# Design review: an antibody Fv against tellurite resistance protein TerB

## The starting design and its pose

The starting design was an antibody Fv modelled against a largely helical, strongly acidic face of tellurite resistance protein TerB. Every structure here was predicted, and every effect on binding reflects a computed assessment of the interface, not a measurement.

Target, possibly one domain of the protein: MEDTDLVASLIPAIEQQLESPETPFVKKTYERLMKDEETDEEDVLYMMAICLADESNRMFIDKRDFDIARYKELLDALPEIPQG

Starting design: VH: EVQLLESGGGLVQPGGSLRLSCAASGFTFSDFKMSWVRQAPGKGLEWVSSILKVGGDTYYADSVKGRFTISRDNSKNTLYLQMNSLRAEDTAVYYCARGPSYSVPGEGGSAVWGQGTTVTVSS VL: QAVLTQPASLSASPGASASLTCTLRSGSGRSIGSVYWYQQKPGSPPQYLLRYLVDSIKQQGSGVPSRFSGSKDASANAGILLISGLQSEDEADYYCMIVHNNKGVFGGGTKLTVL

Computed backbone of the complex, before any changes:
Amino acid sequence: MEDTDLVASLIPAIEQQLESPETPFVKKTYERLMKDEETDEEDVLYMMAICLADESNRMFIDKRDFDIARYKELLDALPEIPQG
Amino acid sequence: EVQLLESGGGLVQPGGSLRLSCAASGFTFSDFKMSWVRQAPGKGLEWVSSILKVGGDTYYADSVKGRFTISRDNSKNTLYLQMNSLRAEDTAVYYCARGPSYSVPGEGGSAVWGQGTTVTVSS
Amino acid sequence: QAVLTQPASLSASPGASASLTCTLRSGSGRSIGSVYWYQQKPGSPPQYLLRYLVDSIKQQGSGVPSRFSGSKDASANAGILLISGLQSEDEADYYCMIVHNNKGVFGGGTKLTVL
Repeated sequence: MEDTDLVASLIPAIEQQLESPETPFVKKTYERLMKDEETDEEDVLYMMAICLADESNRMFIDKRDFDIARYKELLDALPEIPQG
Repeated sequence: EVQLLESGGGLVQPGGSLRLSCAASGFTFSDFKMSWVRQAPGKGLEWVSSILKVGGDTYYADSVKGRFTISRDNSKNTLYLQMNSLRAEDTAVYYCARGPSYSVPGEGGSAVWGQGTTVTVSS
Repeated sequence: QAVLTQPASLSASPGASASLTCTLRSGSGRSIGSVYWYQQKPGSPPQYLLRYLVDSIKQQGSGVPSRFSGSKDASANAGILLISGLQSEDEADYYCMIVHNNKGVFGGGTKLTVL
């Protein structure tokens, strides 16, 4: 395949986080974005997965633990997409 | 093999009722949003209704709201469309479509469709 | 409320490109979001081609050749399906679709003729 959608593969993790009491800010971001009646849920989930992918990649590049505060900041900025 | 098979179409008089079924196989049915899409003879596609995977939230086109009811039975891997108060303009081929898969590349949107079942509403 | 408008027909030569437009008019005046594209041949159900929101949020359907691509014309509030290197097998009906709050909207479809 010419296009490997690694970001989309993280959407199941976003869906788990929506139901987790340990990540309430994830559900809050989803609800904020979905309040617009013209919103496509597939786009919302994809944008949130981009944020997860960005912090996950930074964890590997910077050789550090996953930074929840940074992840929350990326989500809070949506629909503005992180620049890699 | 991933398959969707619609049934329950037929000829009905205006004001009548029909129940369509869509039997799903080859995938975990409960993981997917499901939709009905129809196409009147010689016309384009029209989205009819969708049902979410968990909790079963339902959505309808304005043209069918109050008359049609979408439902699912995850234990039987079956999607349903109960159609009441049928009108001539409901005459169409009705397709069952599976919502996006995020775990299989290239299966966004509605990548899996049935072959359709025909509903004819005529006196 | 939301209406997607597509030209009813479009013709192009083999080897050329076809640009299929899908224009959104809505009561809110909102910019068009993700546009889903489907191909339908006579007697068959639709087949998913691709989805396009922006270059960083797009998806090619499984087995869909790269000569099919999506874009937008923001000034026209329109999604665009570009088919390059047209082949006779590309002759089909093409539908665009958007999703607003889990409700779908299809365009009226474009019949593409390759001649």

Numbering is sequential along each chain, not by an antibody scheme. Binder residues are labelled heavy or light, and all others belong to the target.

The light chain covered the target's acidic stretch from Glu37 to Asp43. Light Arg51, a framework residue, formed salt bridges with Glu42 and Asp43. Light Tyr36 hydrogen-bonded to Asp40 and Glu42, light Ser34 to Asp43, and light Asn101 to the backbone of Glu37. Light Leu53 rested on Asp43, light Val99 on Asp40, and light Ile57 on a hydrophobic patch of Tyr46, Ile50 and Ile81. Heavy Lys53 paired with Glu15, while heavy Pro100 lay against Glu42 and heavy Tyr102 against Ile11, Glu42 and Leu45.

## Heavy Pro100 to Tyr and light Arg30 to Asp

Heavy Pro100 in CDR-H3 leaned on Glu42, and light Arg30 in CDR-L1 grazed Asp36 and Glu38. With Tyr and Asp in their respective places, the variant underperformed the starting baseline by a wide margin in silico and was dropped. It could not be placed reliably on the target. Repulsion between carboxylates or loss of the proline's hold on the loop could have been responsible.

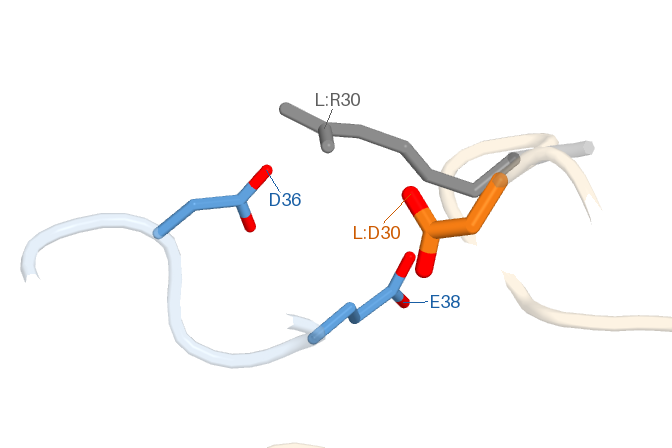
Light Arg30 to Asp near target Asp36 and Glu38, with the variant laid onto the earlier pose, the old side chain gray, the new one orange and target residues blue. The close-ups each come from a single predicted structure, whose polar contacts are dashed; a bond that most other predictions lack is treated as absent in the text.

## Heavy Gly108 to Tyr and light Leu53 to Val

Tyr replaced heavy Gly108, which just reached Glu42, and Val replaced light Leu53, which sat against Asp43. The pair underperformed the baseline and was not kept. The tyrosine only skimmed Asp5, Ala8 and Glu42, and the valine scarcely reached Asp43. Light Arg30 gained a hydrogen bond to the Glu38 backbone, but light Ile57 lost Ile81. The lost packing probably outweighed the gains.

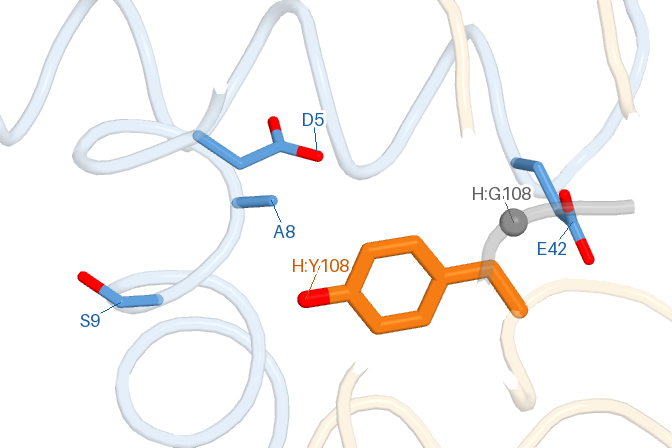
Heavy Gly108 to Tyr, with target Asp5, Ala8, Ser9 and Glu42.

## Light Val99 to Ala

Light Val99, the CDR-L3 residue resting on Asp40, was shortened to Ala. Predicted binding was about the same, and the baseline stayed. The alanine made only glancing contact with Thr39 and Asp40, while light His100 settled against Glu37. Either the valine contributed little or its neighbour made up the difference.

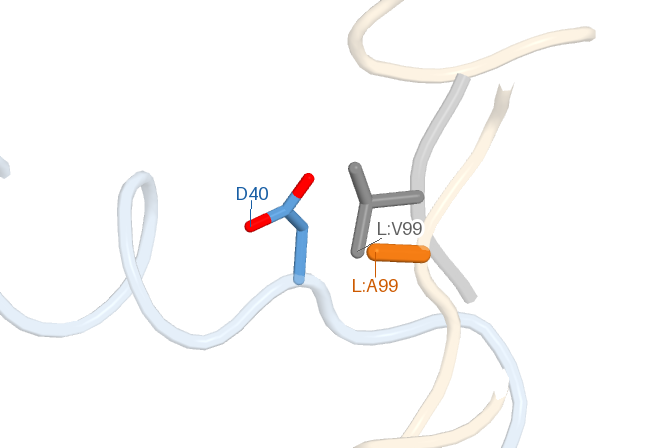
Light Val99 to Ala beside target Asp40.

## Light Ser26 to Tyr and light Ser56 to Thr

Light Ser26, with no consistent target contact, became Tyr, and light Ser56, at the fringe of Tyr46, Ile50 and Ile81, became Thr. The variant ran level with the baseline and was set aside. The tyrosine found no partner and the threonine merely brushed Ile50 and Ile81, so neither appeared to bury useful surface.

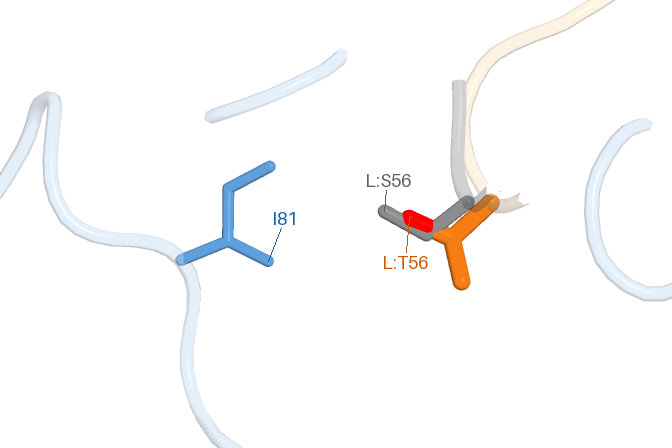
Light Ser56 to Thr near target Ile81.

## Light Leu53 to Asp

Light Leu53 in CDR-L2, lying against Asp43, was changed to Asp. This single substitution underperformed severely in silico, so the leucine stayed. No dependable pose emerged. The likely cause was a carboxylate placed next to the target's own, on top of the lost leucine packing.

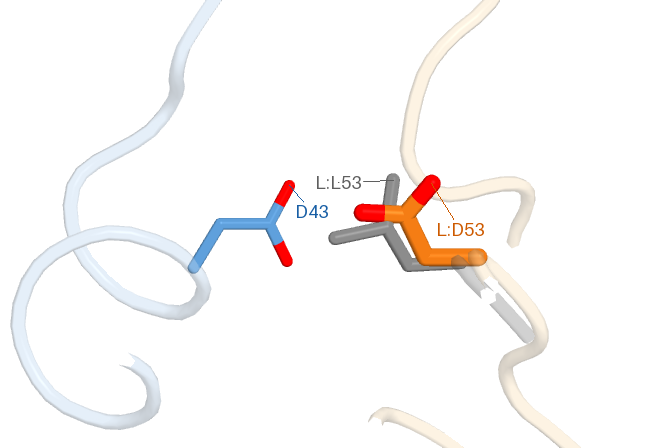
Light Leu53 to Asp, with target Asp43.

## Light Ser34 to Arg

Arg took the place of light Ser34, a hydrogen-bond partner of Asp43. The variant underperformed and was discarded. The arginine did form a salt bridge with Asp43, but packing was lost between light Tyr36 and Asp40, light Leu53 and Asp43, and light Ile57 and Ile50. The charge suited the site, yet the long side chain seems to have crowded its neighbours.

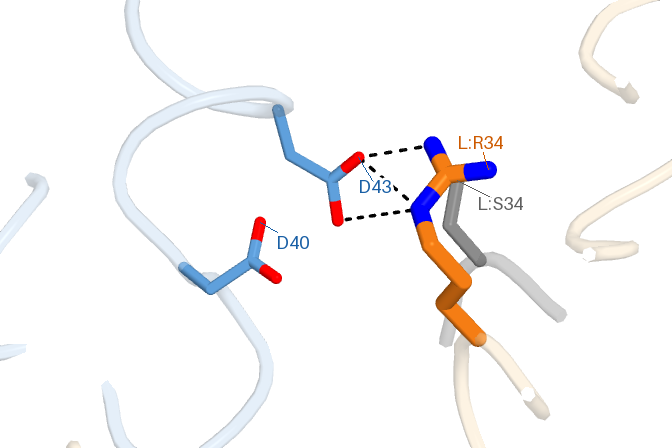
Light Ser34 to Arg beside target Asp40 and Asp43.

## Light Tyr36 to Ser

Light Tyr36, which pressed against Asp40 and Glu42 and hydrogen-bonded to both, was cut back to Ser. In silico the variant outperformed the starting design, and it became the baseline. The serine itself had no lasting contact with the target. Elsewhere, light Arg51 gained a salt bridge with Asp40, light Ser28 hydrogen-bonded to Glu37 and light His100 packed against that glutamate, although light Ile57 lost Ile81. Removing the ring may have let the acidic stretch settle against better partners, so a residue with many contacts can still be worth shrinking.

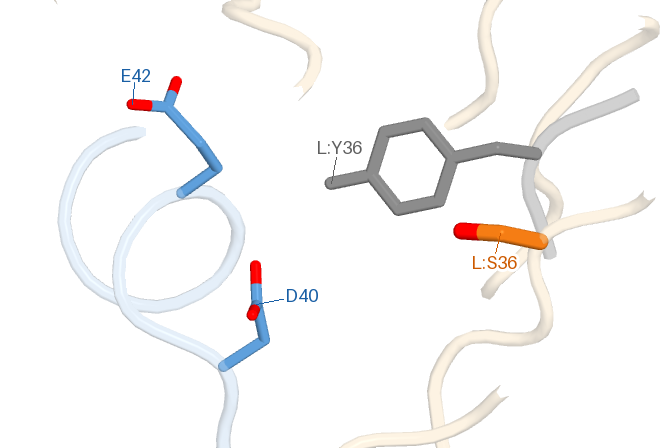
Light Tyr36 to Ser, with target Asp40 and Glu42.

## Light Ser56 to Phe and light Ile57 to Phe

In the new baseline, light Ser56 grazed Tyr46 and light Ile57 lay on Tyr46 and Ile50. Changing both to Phe produced a variant that underperformed heavily and was rejected. Light Phe56 made no stable contact, and light Phe57 held only Tyr46. Light Leu53 came off Asp43, and light Ser28 and light His100 lost their contacts with Glu37. Adjacent rings may have been too bulky, or the isoleucine's shape may have mattered; the variant could not separate these explanations.

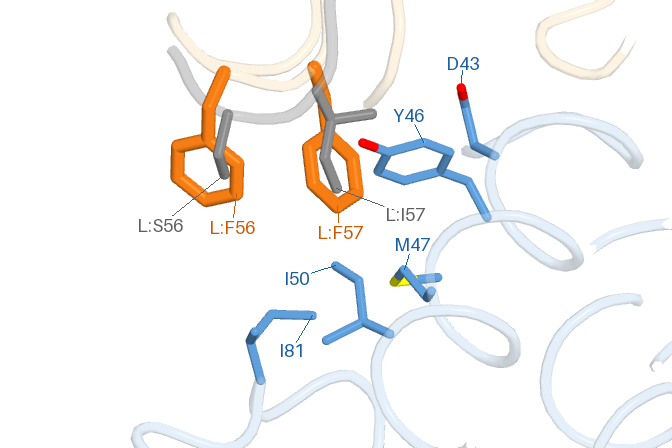
Light Ser56 to Phe and light Ile57 to Phe, with target Asp43, Tyr46, Met47, Ile50 and Ile81.

## Heavy Val54 to Ile and light His100 to Arg

Heavy Val54 in CDR-H2 nestled against Leu18, Tyr30 and Glu41, with a backbone hydrogen bond to Glu41. Light His100 touched Glu37 and hydrogen-bonded to Glu38. Substituting Ile and Arg, respectively, made no appreciable difference, and neither was carried forward. The isoleucine kept the backbone bond and exchanged packing on Glu41 for Leu45, while the arginine left Glu37 and formed a salt bridge with Glu38. Both looked like even trades.

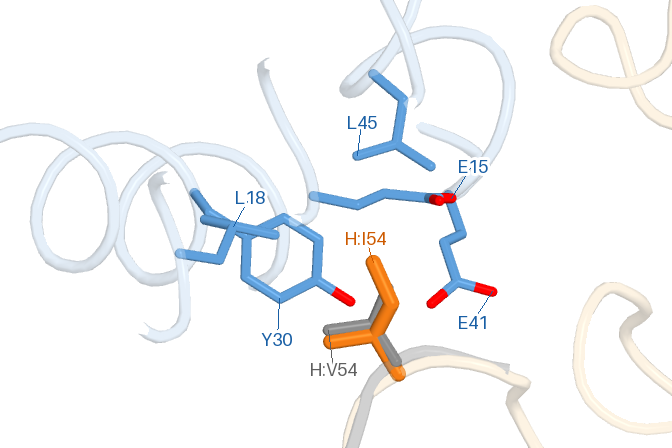
Heavy Val54 to Ile among target Glu15, Leu18, Tyr30, Glu41 and Leu45.

## Heavy Pro100 to Gly and heavy Tyr102 to Asp

Heavy Pro100, by now only skimming Glu42, became Gly, and heavy Tyr102 became Asp. That tyrosine had lain across Glu42, Asp43 and Tyr46, with a hydrogen bond to Asp43 and a backbone one to Glu42. The variant greatly underperformed the baseline, which was retained. The pose shifted and light Arg51 lost its salt bridge with Asp40. The glycine still skimmed Glu42. The aspartate kept the backbone bond and the Tyr46 contact but brought its negative charge close to Glu42. Repulsion was a plausible cause, perhaps compounded by a more flexible loop.

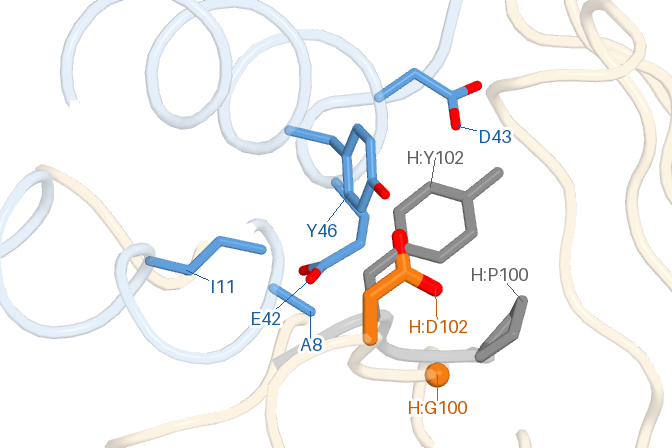
Heavy Pro100 to Gly and heavy Tyr102 to Asp, with target Ala8, Ile11, Glu42, Asp43 and Tyr46.

## Heavy Lys33 to Asn and heavy Tyr102 to Asn

Asn replaced both heavy Lys33, a CDR-H1 salt-bridge partner of Asp40, and heavy Tyr102, seated on Glu42, Asp43 and Tyr46. This variant also underperformed sharply in silico and went no further. In a shifted pose, heavy Asn33 had no regular partner and heavy Asn102 only brushed Met34. Heavy Val54 lost Leu18, and light Ser28 and light His100 lost their hold on Glu37. No acid had been added, so the missing salt bridge, the missing ring or both probably accounted for the result.

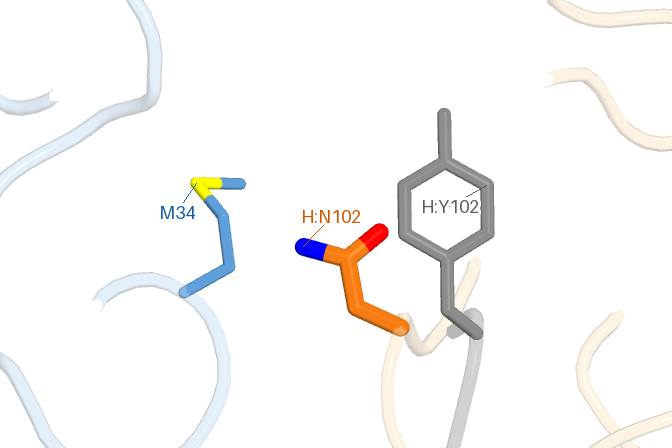
Heavy Tyr102 to Asn near target Met34, with the old binder laid onto the new pose.

## Heavy Phe29 to Val and heavy Ser103 to Lys

Heavy Phe29, which had no persistent target contact, became Val, and heavy Ser103, which touched Ile11, became Lys. Together they outperformed the baseline, and both were carried forward. The lysine lay along Ile11 and Pro12 and formed a salt bridge with Glu15, while heavy Ser101 gained a hydrogen bond to Glu42. Lysine suits such a site, with a hydrocarbon stem for the nonpolar residues and a charged tip for the acid beyond. It was the likelier contributor, though it was never tested alone.

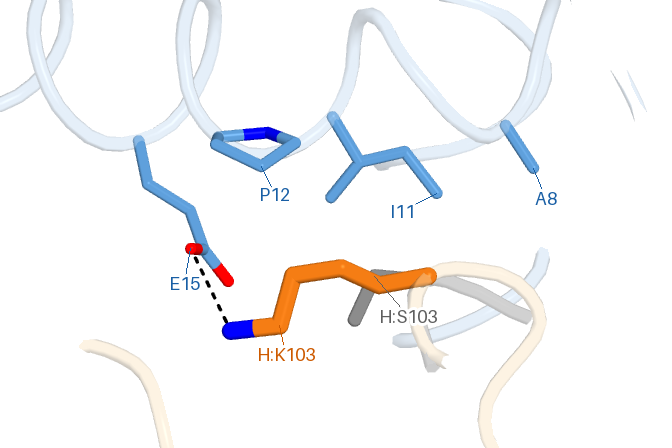
Heavy Ser103 to Lys, with target Ala8, Ile11, Pro12 and Glu15.

## Light Gly33 to Ala

Light Gly33, in marginal contact with Glu38, was changed to Ala. The result roughly matched the baseline, and the glycine was kept. The alanine did not engage the target, and heavy Val54 lost its packing against Leu45, apparently at little cost.

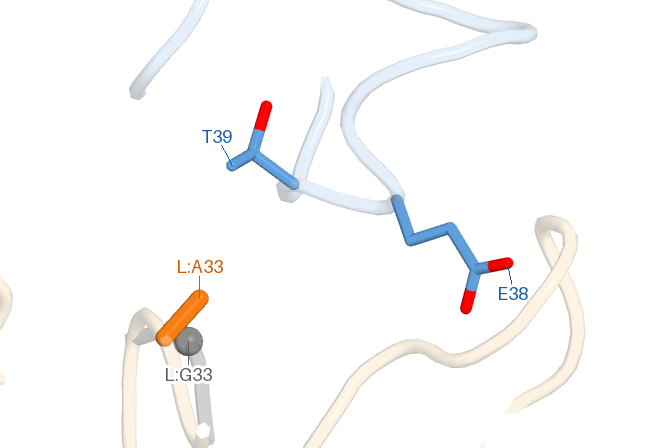
Light Gly33 to Ala near target Glu38 and Thr39.

## Light Ser56 to Ala

Ala replaced light Ser56, which still only grazed Tyr46. Little changed in silico, and the baseline stood. The alanine made the same faint contact, suggesting that the serine hydroxyl had been dispensable.

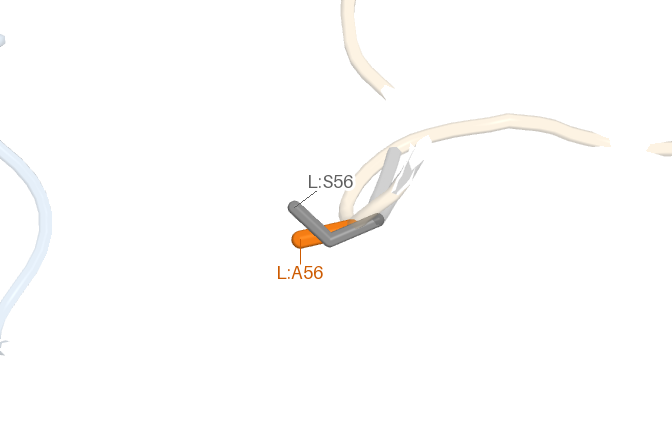
Light Ser56 to Ala, with no target residue near enough to be drawn.

## Heavy Gly55 to Phe and light Ser56 to Phe

Phe was introduced at heavy Gly55, which had no settled target contact, and at light Ser56, on the edge of Tyr46. The variant outperformed the baseline and replaced it. Heavy Phe55 covered Leu18, Lys27 and Tyr30, and light Phe56 covered Ile50 and Ile81. Both plausibly buried more nonpolar surface, though their shares were not separated. Light Phe56 had found no partner when paired with light Phe57, so its fit may depend on keeping light Ile57, although the heavy chain also differed between those variants.

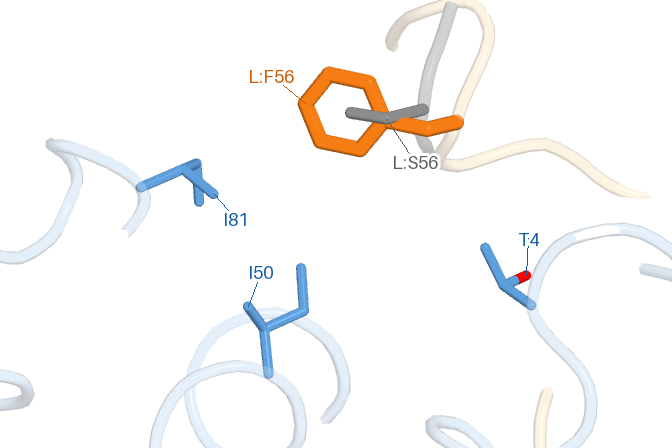
Light Ser56 to Phe, with target Thr4, Ile50 and Ile81.

## The resulting design

That variant was the best overall. It carried heavy Phe29 to Val, heavy Gly55 to Phe, heavy Ser103 to Lys, light Tyr36 to Ser and light Ser56 to Phe. It far outperformed the starting design in silico, and its interface was predicted with confidence.

Final design: VH: EVQLLESGGGLVQPGGSLRLSCAASGFTVSDFKMSWVRQAPGKGLEWVSSILKVFGDTYYADSVKGRFTISRDNSKNTLYLQMNSLRAEDTAVYYCARGPSYKVPGEGGSAVWGQGTTVTVSS VL: QAVLTQPASLSASPGASASLTCTLRSGSGRSIGSVSWYQQKPGSPPQYLLRYLVDFIKQQGSGVPSRFSGSKDASANAGILLISGLQSEDEADYYCMIVHNNKGVFGGGTKLTVL

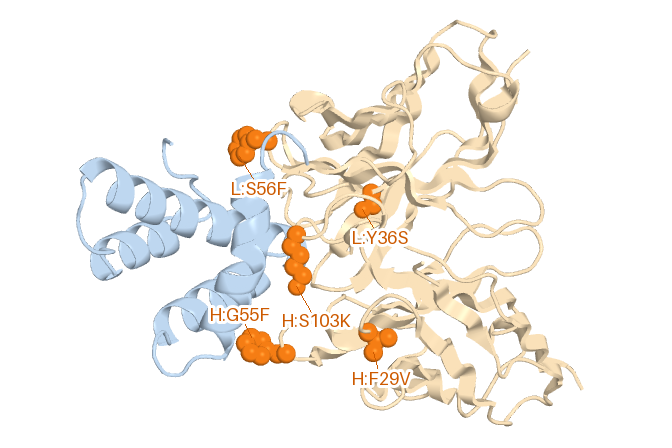
The whole final complex, with the target pale blue, the binder pale orange and side chains that differ from the start as orange spheres.

## What TerB wants from a binder

The predictions favored positive charges that reached the target's acids without crowding: heavy Lys33 at Asp40, heavy Lys53 at Glu15 and Glu42, heavy Lys103 at Glu15, light Arg30 at Asp36, and light Arg51 at Asp40 and Asp43. At the centre they favored the ring and hydrogen bonds of heavy Tyr102, a leucine at light 53, and small serines at light 34 and 36. Polar light Ser28, light His100 and light Asn101 held the loop at Glu37 and Glu38.

Hydrophobic side chains were favored on two flanking patches: heavy Val54 and heavy Phe55 around Leu18 and Tyr30, and light Phe56 and light Ile57 over Tyr46, Ile50 and Ile81. Light 26, 33 and 99 tolerated the substitutions tried.

The predictions weighed most consistently against new acids facing this surface, since every variant that added an Asp underperformed badly. They also disfavored a bulky Arg at light 34, adjacent phenylalanines at light 56 and 57, and the paired substitutions that removed heavy Pro100, heavy Lys33 or heavy Tyr102.